Tuning a helical minibinder against an Mth938-like protein

The binder in this study covered a loop-rich surface of the Mth938-like domain-containing protein from Desulfofervidus auxilii, where aromatic side chains lie among histidines and charged groups. The effects described here are what a structure prediction model expects, and real binding may differ.

Target sequence: MIEQYHFGHIVINGKAYNSDVIVTKDNVFSSWWRKEGHKVYWEDLERFITPEIKTVILGTGASGLMQPTTELKQKLAERGIELIAMPTKKAIEVFNSYIKEKKEVLGGFHLTC

Starting binder, 84 residues: SVVEEIFALLNAELDQMNEEQLENRLEDYEEIEDDLEEFAAEEFEDFREDYDLSEDDFEIFLRNLKRLFRRARRLARRMRRLNQ

Folding the sequences together gives this model.
């Protein structure tokens, strides 16, 4: 569960992070780094996608500047994976809702702009 | 204060970044630089929802945000020189 978010700062399961993160029901991967800072390509997520993941939720930053590429959208669609992208504060609410409903979700959250 | 603690962590993160990471962070900051005070006001209101902060704390928040941007720029310039 993501407990708190502010610009550049997120609290997940009682632990604070100040870098972008990948979050699943079981894991938090800190220092999530992308090929291009405001784009999400398939290669930025591929290593975190497992067969059971059905939904990817992207927190696009406080100002919504991080955006999924057309390539990523196509790769996820080919695999039957739903993509939800929205500003990080709202994306966190959706992510927590999915976790509460026990849906298999991966969250990728951009913490700054 | 909470504001200073969070910005201390953000500044410490910059020290761990390589050149590509710093350039990406600068791109992030440059997108809002022209509207920095408006952005800061919106983010500060989110902080106030969780903390008992005053209007005086906004000036601290804004000052720290400006310093963070300047420091990121300075570090990126230094890193470019080291990698040439």
């Amino acid at each position: 569960m993501i407990e708190q978010y502010h610009f550049g700062h997120i609290v997940i399961n009682g632990k604070a992070y100040n870098s972008d993160v990948i979050v699943t029901k079981d894991n938090v991967f800190s220092s999530w780094w992308r090929k291009e800072g405001h784009k999400v390509y398939w290669e930025d997520l591929e290593r975190f996608i497992t067969p059971e993941i059905k939904t990817v939720i992207l927190g696009t930053g406080a100002s919504g500047l991080m955006q999924p590429t057309t390539e990523l959208k196509q790769k996820l669609a080919e695999r039957g994976i739903e993509l939800i992208a929205m500003p990080t504060k709202k994306a966190i609410e959706v992510f927590n809702s999915y976790i509460k409903e026990k849906k298999e979700v991966l969250g990728g959250f951009h913490l700054t702009c | 204060s909470v504001v200073e603690e969070i910005f201390a962590l953000l500044n410490a993160e910059l020290d761990q970044m390589n050149e590509e990471q710093l350039e990406n962070r600068l791109e992030d900051y440059e997108e809002i630089e022209d509207d920095l005070e408006e952005f800061a006001a919106e983010e500060f209101e989110d902080f106030r929802e969780d903390y008992d902060l005053s209007e005086d704390d906004f000036e601290i928040f804004l000052r720290n945000l400006k310093r963070l941007f300047r420091r990121a720029r300075r570090l990126a310039r230094r890193m470019r020189r080291l990698n040439q």

Each candidate was built on the running best and compared with it.

The first candidate, Asn24Glu in helix 2, was predicted to bind better. Asparagine had rested against the target's Gly37, while glutamate also reached its Trp33 and His38 and formed a salt bridge with its Arg34. The added reach and charge probably outweighed repulsion from target Asp20 nearby. Glu24 was kept.

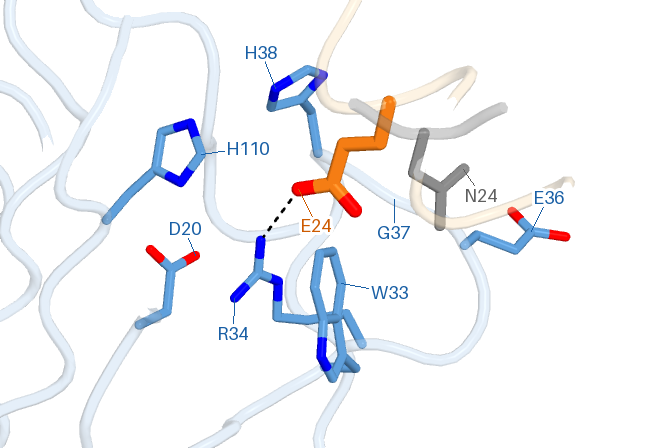
Asn24Glu near target Trp33, Arg34 and His38, with the old side chain gray, the new one orange and target residues blue. Here and below, any dashes link polar atoms that lie close in one sampled model; the text goes by what most predictions agree on, which may be fewer bonds.

Glu13Val, in helix 1, gave a poorer predicted binder. Glutamate had lain against the target's Asn18 and Ser19, whereas valine only grazed Asn18. A short, nonpolar branch seemed ill suited to this polar patch.

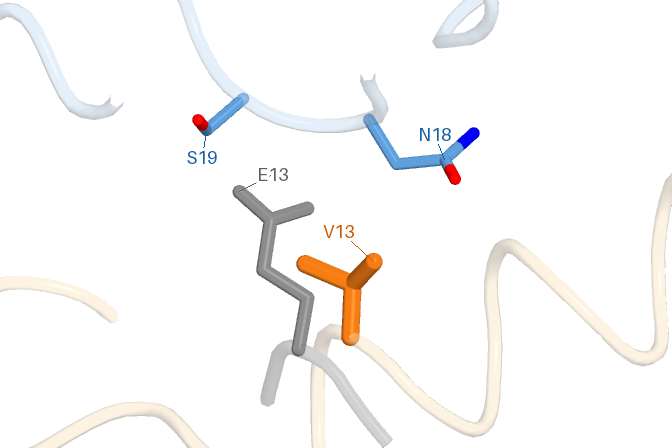
Glu13Val beside target Asn18 and Ser19.

In helix 3, Glu43Gln was predicted to destabilize the complex. Both side chains touched target Phe7, but only glutamate hydrogen-bonded to its backbone, suggesting that the charged group was the better acceptor there.

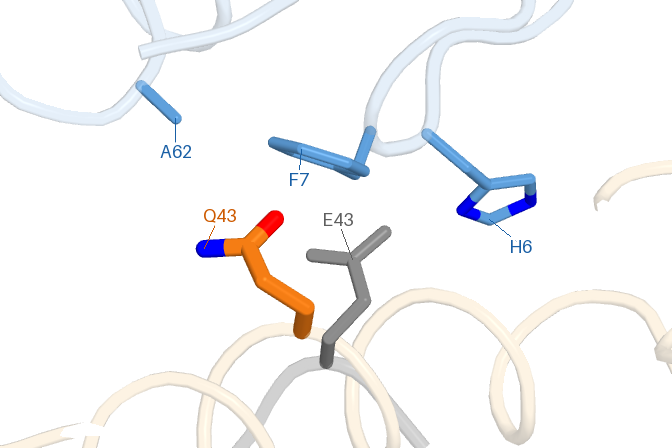
Glu43Gln with target His6, Phe7 and Ala62.

Ile6Leu, in helix 1, was predicted to bind worse. Either isomer leaned on target His9, and although binder Glu24 slipped off target His38, the contacts offered no clear explanation.

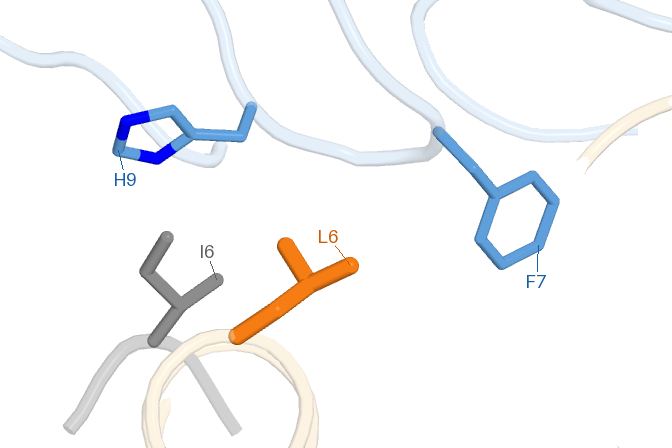
Ile6Leu near target Phe7 and His9.

Pairing Leu9Gly in helix 1 with Leu65Met in helix 4 was predicted to be beneficial. Position 9 only brushed the target before and after. Methionine, however, settled against target Phe7, where leucine had held no steady contact in the running best. Its flexible chain may have fitted the ring better, though neither change was tested alone. Both were carried forward.

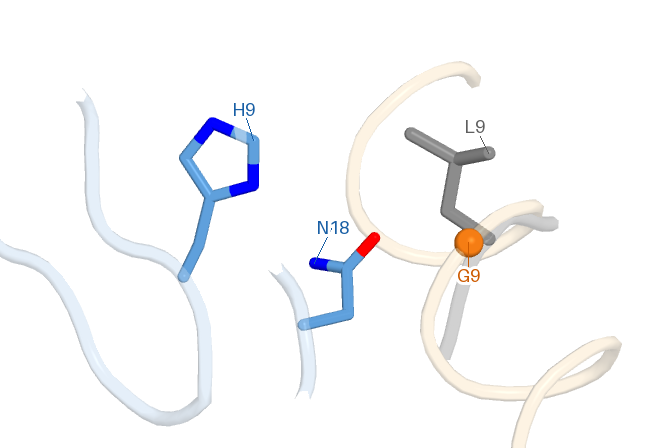
Leu9Gly beside target His9 and Asn18.

Met17Asn, in the loop after helix 1, made a far poorer predicted binder. Methionine had nestled against target Trp33, a nonpolar contact that asparagine would struggle to replace. This candidate could not be placed reliably on the target, so that explanation remained tentative.

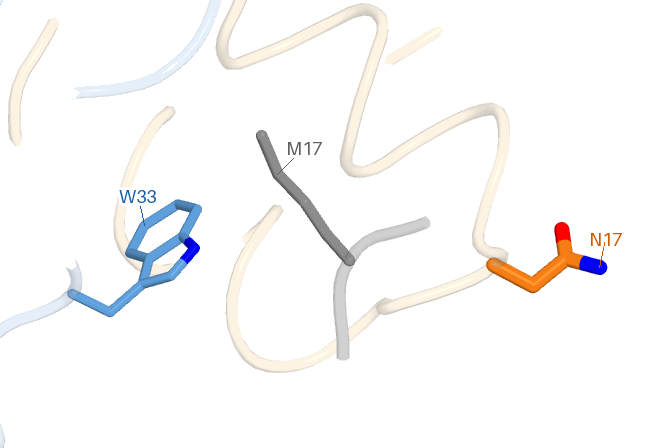
Met17Asn near target Trp33, with the variant overlaid on the earlier design's pose.

Arg25His in helix 2, together with Phe47Tyr in helix 3, was predicted to bind far worse. Histidine gave up arginine's contact with target Thr112. Tyrosine stayed against target His6 and added a hydrogen bond to the neighboring Phe7 backbone, but binder Glu24 lost touch with target Trp33 and His38. Either change could have been responsible.

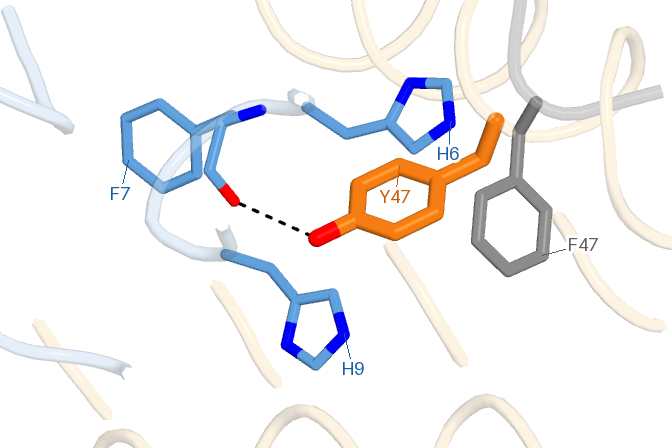
Phe47Tyr with target His6, Phe7 and His9.

The combination of Glu13Tyr and Glu31Tyr was predicted to be deleterious. Tyr13 gained a contact with target Trp33, while Tyr31, in helix 2, kept the target's Ser63 and Leu65 but lost its Cys113. The bulky rings apparently did not make up for the two acids they replaced.

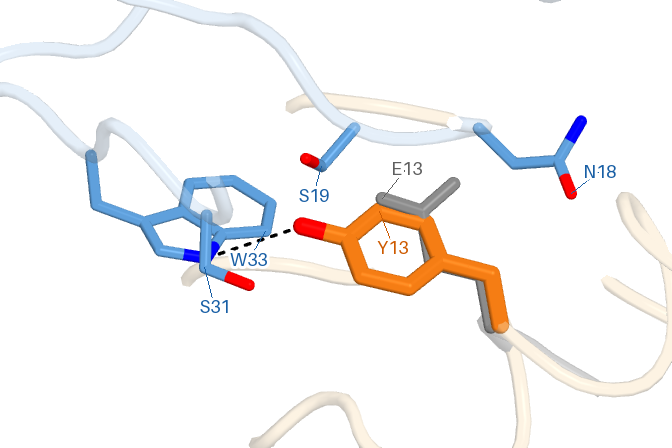
Glu13Tyr among target Asn18, Ser19, Ser31 and Trp33.

Met17Gln with Phe47Tyr was predicted to destabilize the complex greatly. Glutamine let go of target Trp33, and tyrosine again bonded to the target's Phe7 backbone. Both polar replacements for Met17 had now fared badly, as had both candidates carrying Tyr47, so the cost could not be assigned to one change.

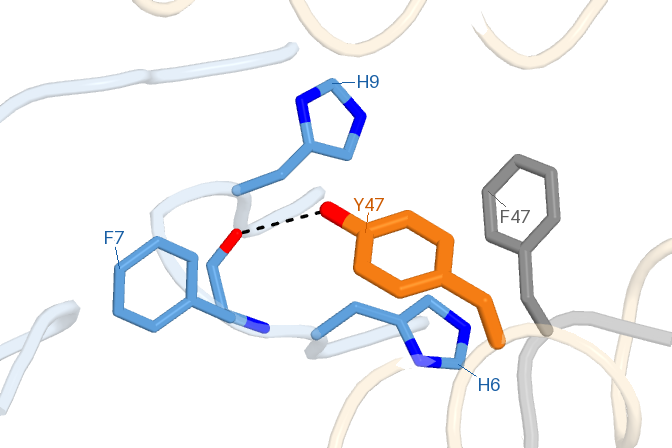
Phe47Tyr, from the pairing with Met17Gln, near target His6, Phe7 and His9.

A candidate carrying Tyr29His in helix 2 and Phe39Leu in helix 3 was predicted to bind far worse. Both original rings had pressed against target Phe7, with Phe39 also meeting target Ala62. Histidine made no lasting contact, leucine merely skimmed the target's Ser63 and Cys113, and the binder shifted. The aromatic pair may have helped hold it in register.

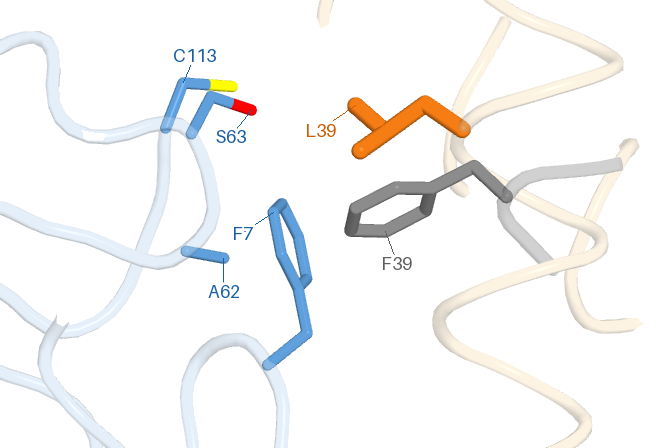
Phe39Leu with target Phe7, Ala62, Ser63 and Cys113.

Ile32Val, in helix 2, was predicted to be neutral. Isoleucine had spanned the target's Phe7 and Cys113, and valine, one carbon smaller, retained only Cys113. That appeared sufficient, but the running best kept isoleucine.

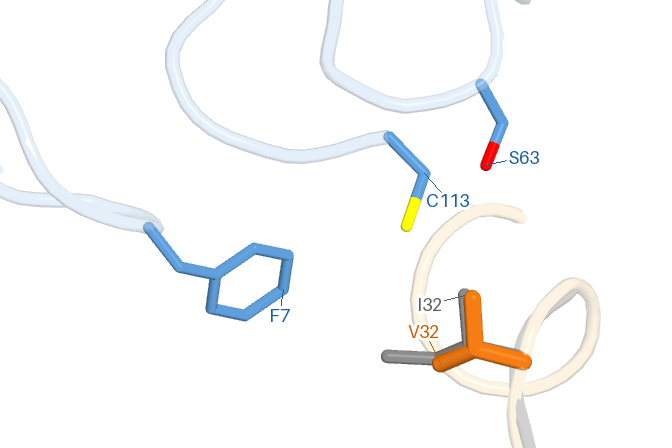
Ile32Val near target Phe7, Ser63 and Cys113.

At the same position, Ile32Gly was predicted to be strongly deleterious. Glycine lost target Phe7 and scarcely reached Cys113. Set beside valine, this suggested a need for some nonpolar bulk, although glycine might also have loosened the helix.

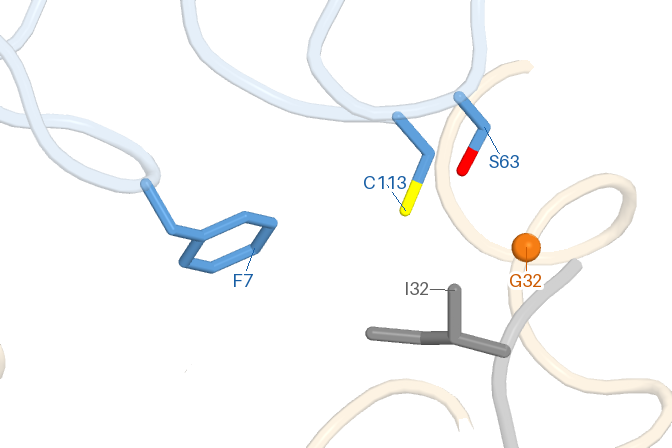
Ile32Gly near target Phe7, Ser63 and Cys113.

Phe47Leu yielded a better predicted binder and joined the running best. Leucine lay against target His6 just as phenylalanine had, so the contacts did not explain the gain. A smaller aliphatic group may simply have sat more comfortably there.

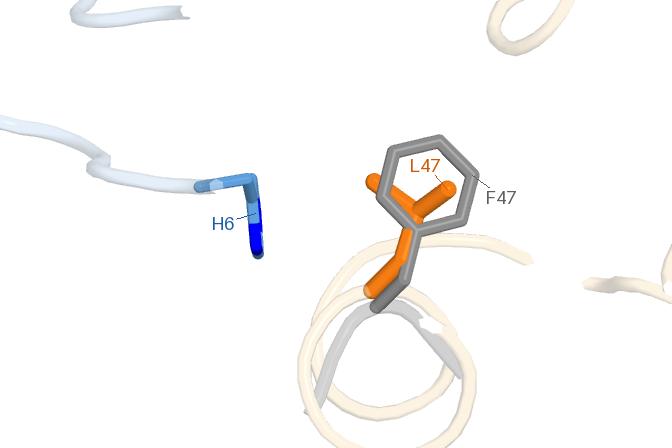
Phe47Leu beside target His6.

Glu24Asp and Glu27Lys, both in helix 2, together left predicted binding about the same. Aspartate lost the salt bridge to target Arg34 and the contacts with its Trp33 and His38, but bonded to its Gly37 backbone and escaped its Asp20. Lysine touched target His38 without glutamate's hydrogen bond. Gains and losses may have cancelled, and neither change was kept.

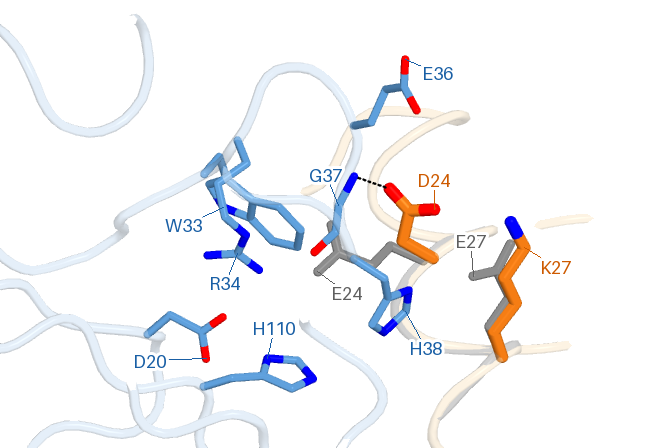
Glu24Asp and Glu27Lys near target Asp20, Arg34, Gly37 and His38.

Glu13Arg was predicted to bind far worse. Arginine kept the contact with target Ser19, reached its Trp33 and hydrogen-bonded to its Ser31, while binder Glu24 lost its salt bridge to target Arg34. Every candidate replacing Glu13 had fared worse, which pointed to a preference for the acid over additional contacts.

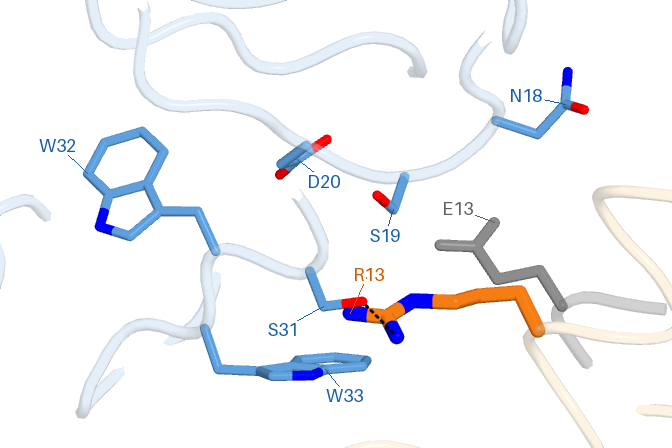
Glu13Arg with target Ser19, Ser31 and Trp33.

Leu62Arg and Leu68Tyr, both in helix 4, were predicted to stabilize the complex greatly, and both were kept. Neither position steadily touched the target before or after. Elsewhere, binder Glu24 and Asp46 gained hydrogen bonds to target His38 and His6, respectively, and binder Phe39 reached target Cys113, while some packing on target Thr112 and Phe7 disappeared. The benefit was presumably indirect, perhaps through how the helices settled together.

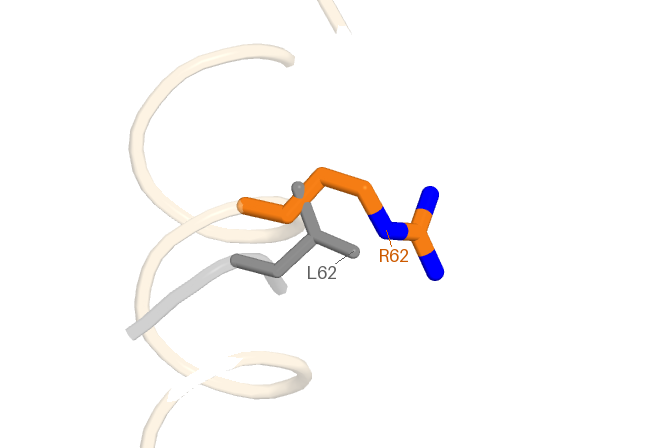
Leu62Arg, with no target residue close enough to be drawn.

That candidate was the overall best, a far better predicted binder than the start, with a confidently modelled interface. It carried Leu9Gly, Asn24Glu, Phe47Leu, Leu62Arg, Leu65Met and Leu68Tyr.

Final binder: SVVEEIFAGLNAELDQMNEEQLEERLEDYEEIEDDLEEFAAEEFEDLREDYDLSEDDFEIFRRNMKRYFRRARRLARRMRRLNQ

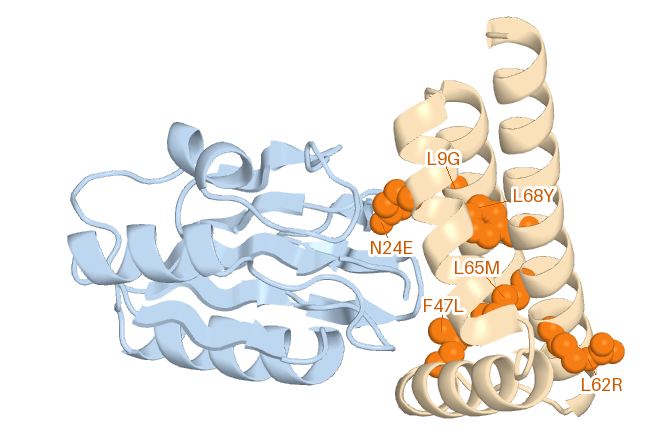
The final complex, with the target pale blue, the binder pale orange and side chains that differ from the start as orange spheres.

Taken together, the predictions favored nonpolar cover for the target's Phe7 and Cys113, supplied by binder Phe39, Met65 and isoleucine or valine at 32. They also favored Met17 against target Trp33, Ile6 against target His9 and Leu47 against target His6. Around these, they preferred glutamate at binder positions 13 and 43, and an acid at 24 facing the target's Arg34 to His38 loop. Binder Asp28 bonded to target His38, His110 and Thr112, and binder Asp46 and Glu49 paired with target Lys89, though these three acids were never varied. Away from the interface, Arg62 and Tyr68 were favored as a pair.

The predictions argued against a polar residue at binder position 17, glycine at 32, replacing Tyr29 and Phe39 together, and possibly tyrosine at 47. They also cautioned against judging a change by one new hydrogen bond, since several candidates gained one and were still much poorer predicted binders.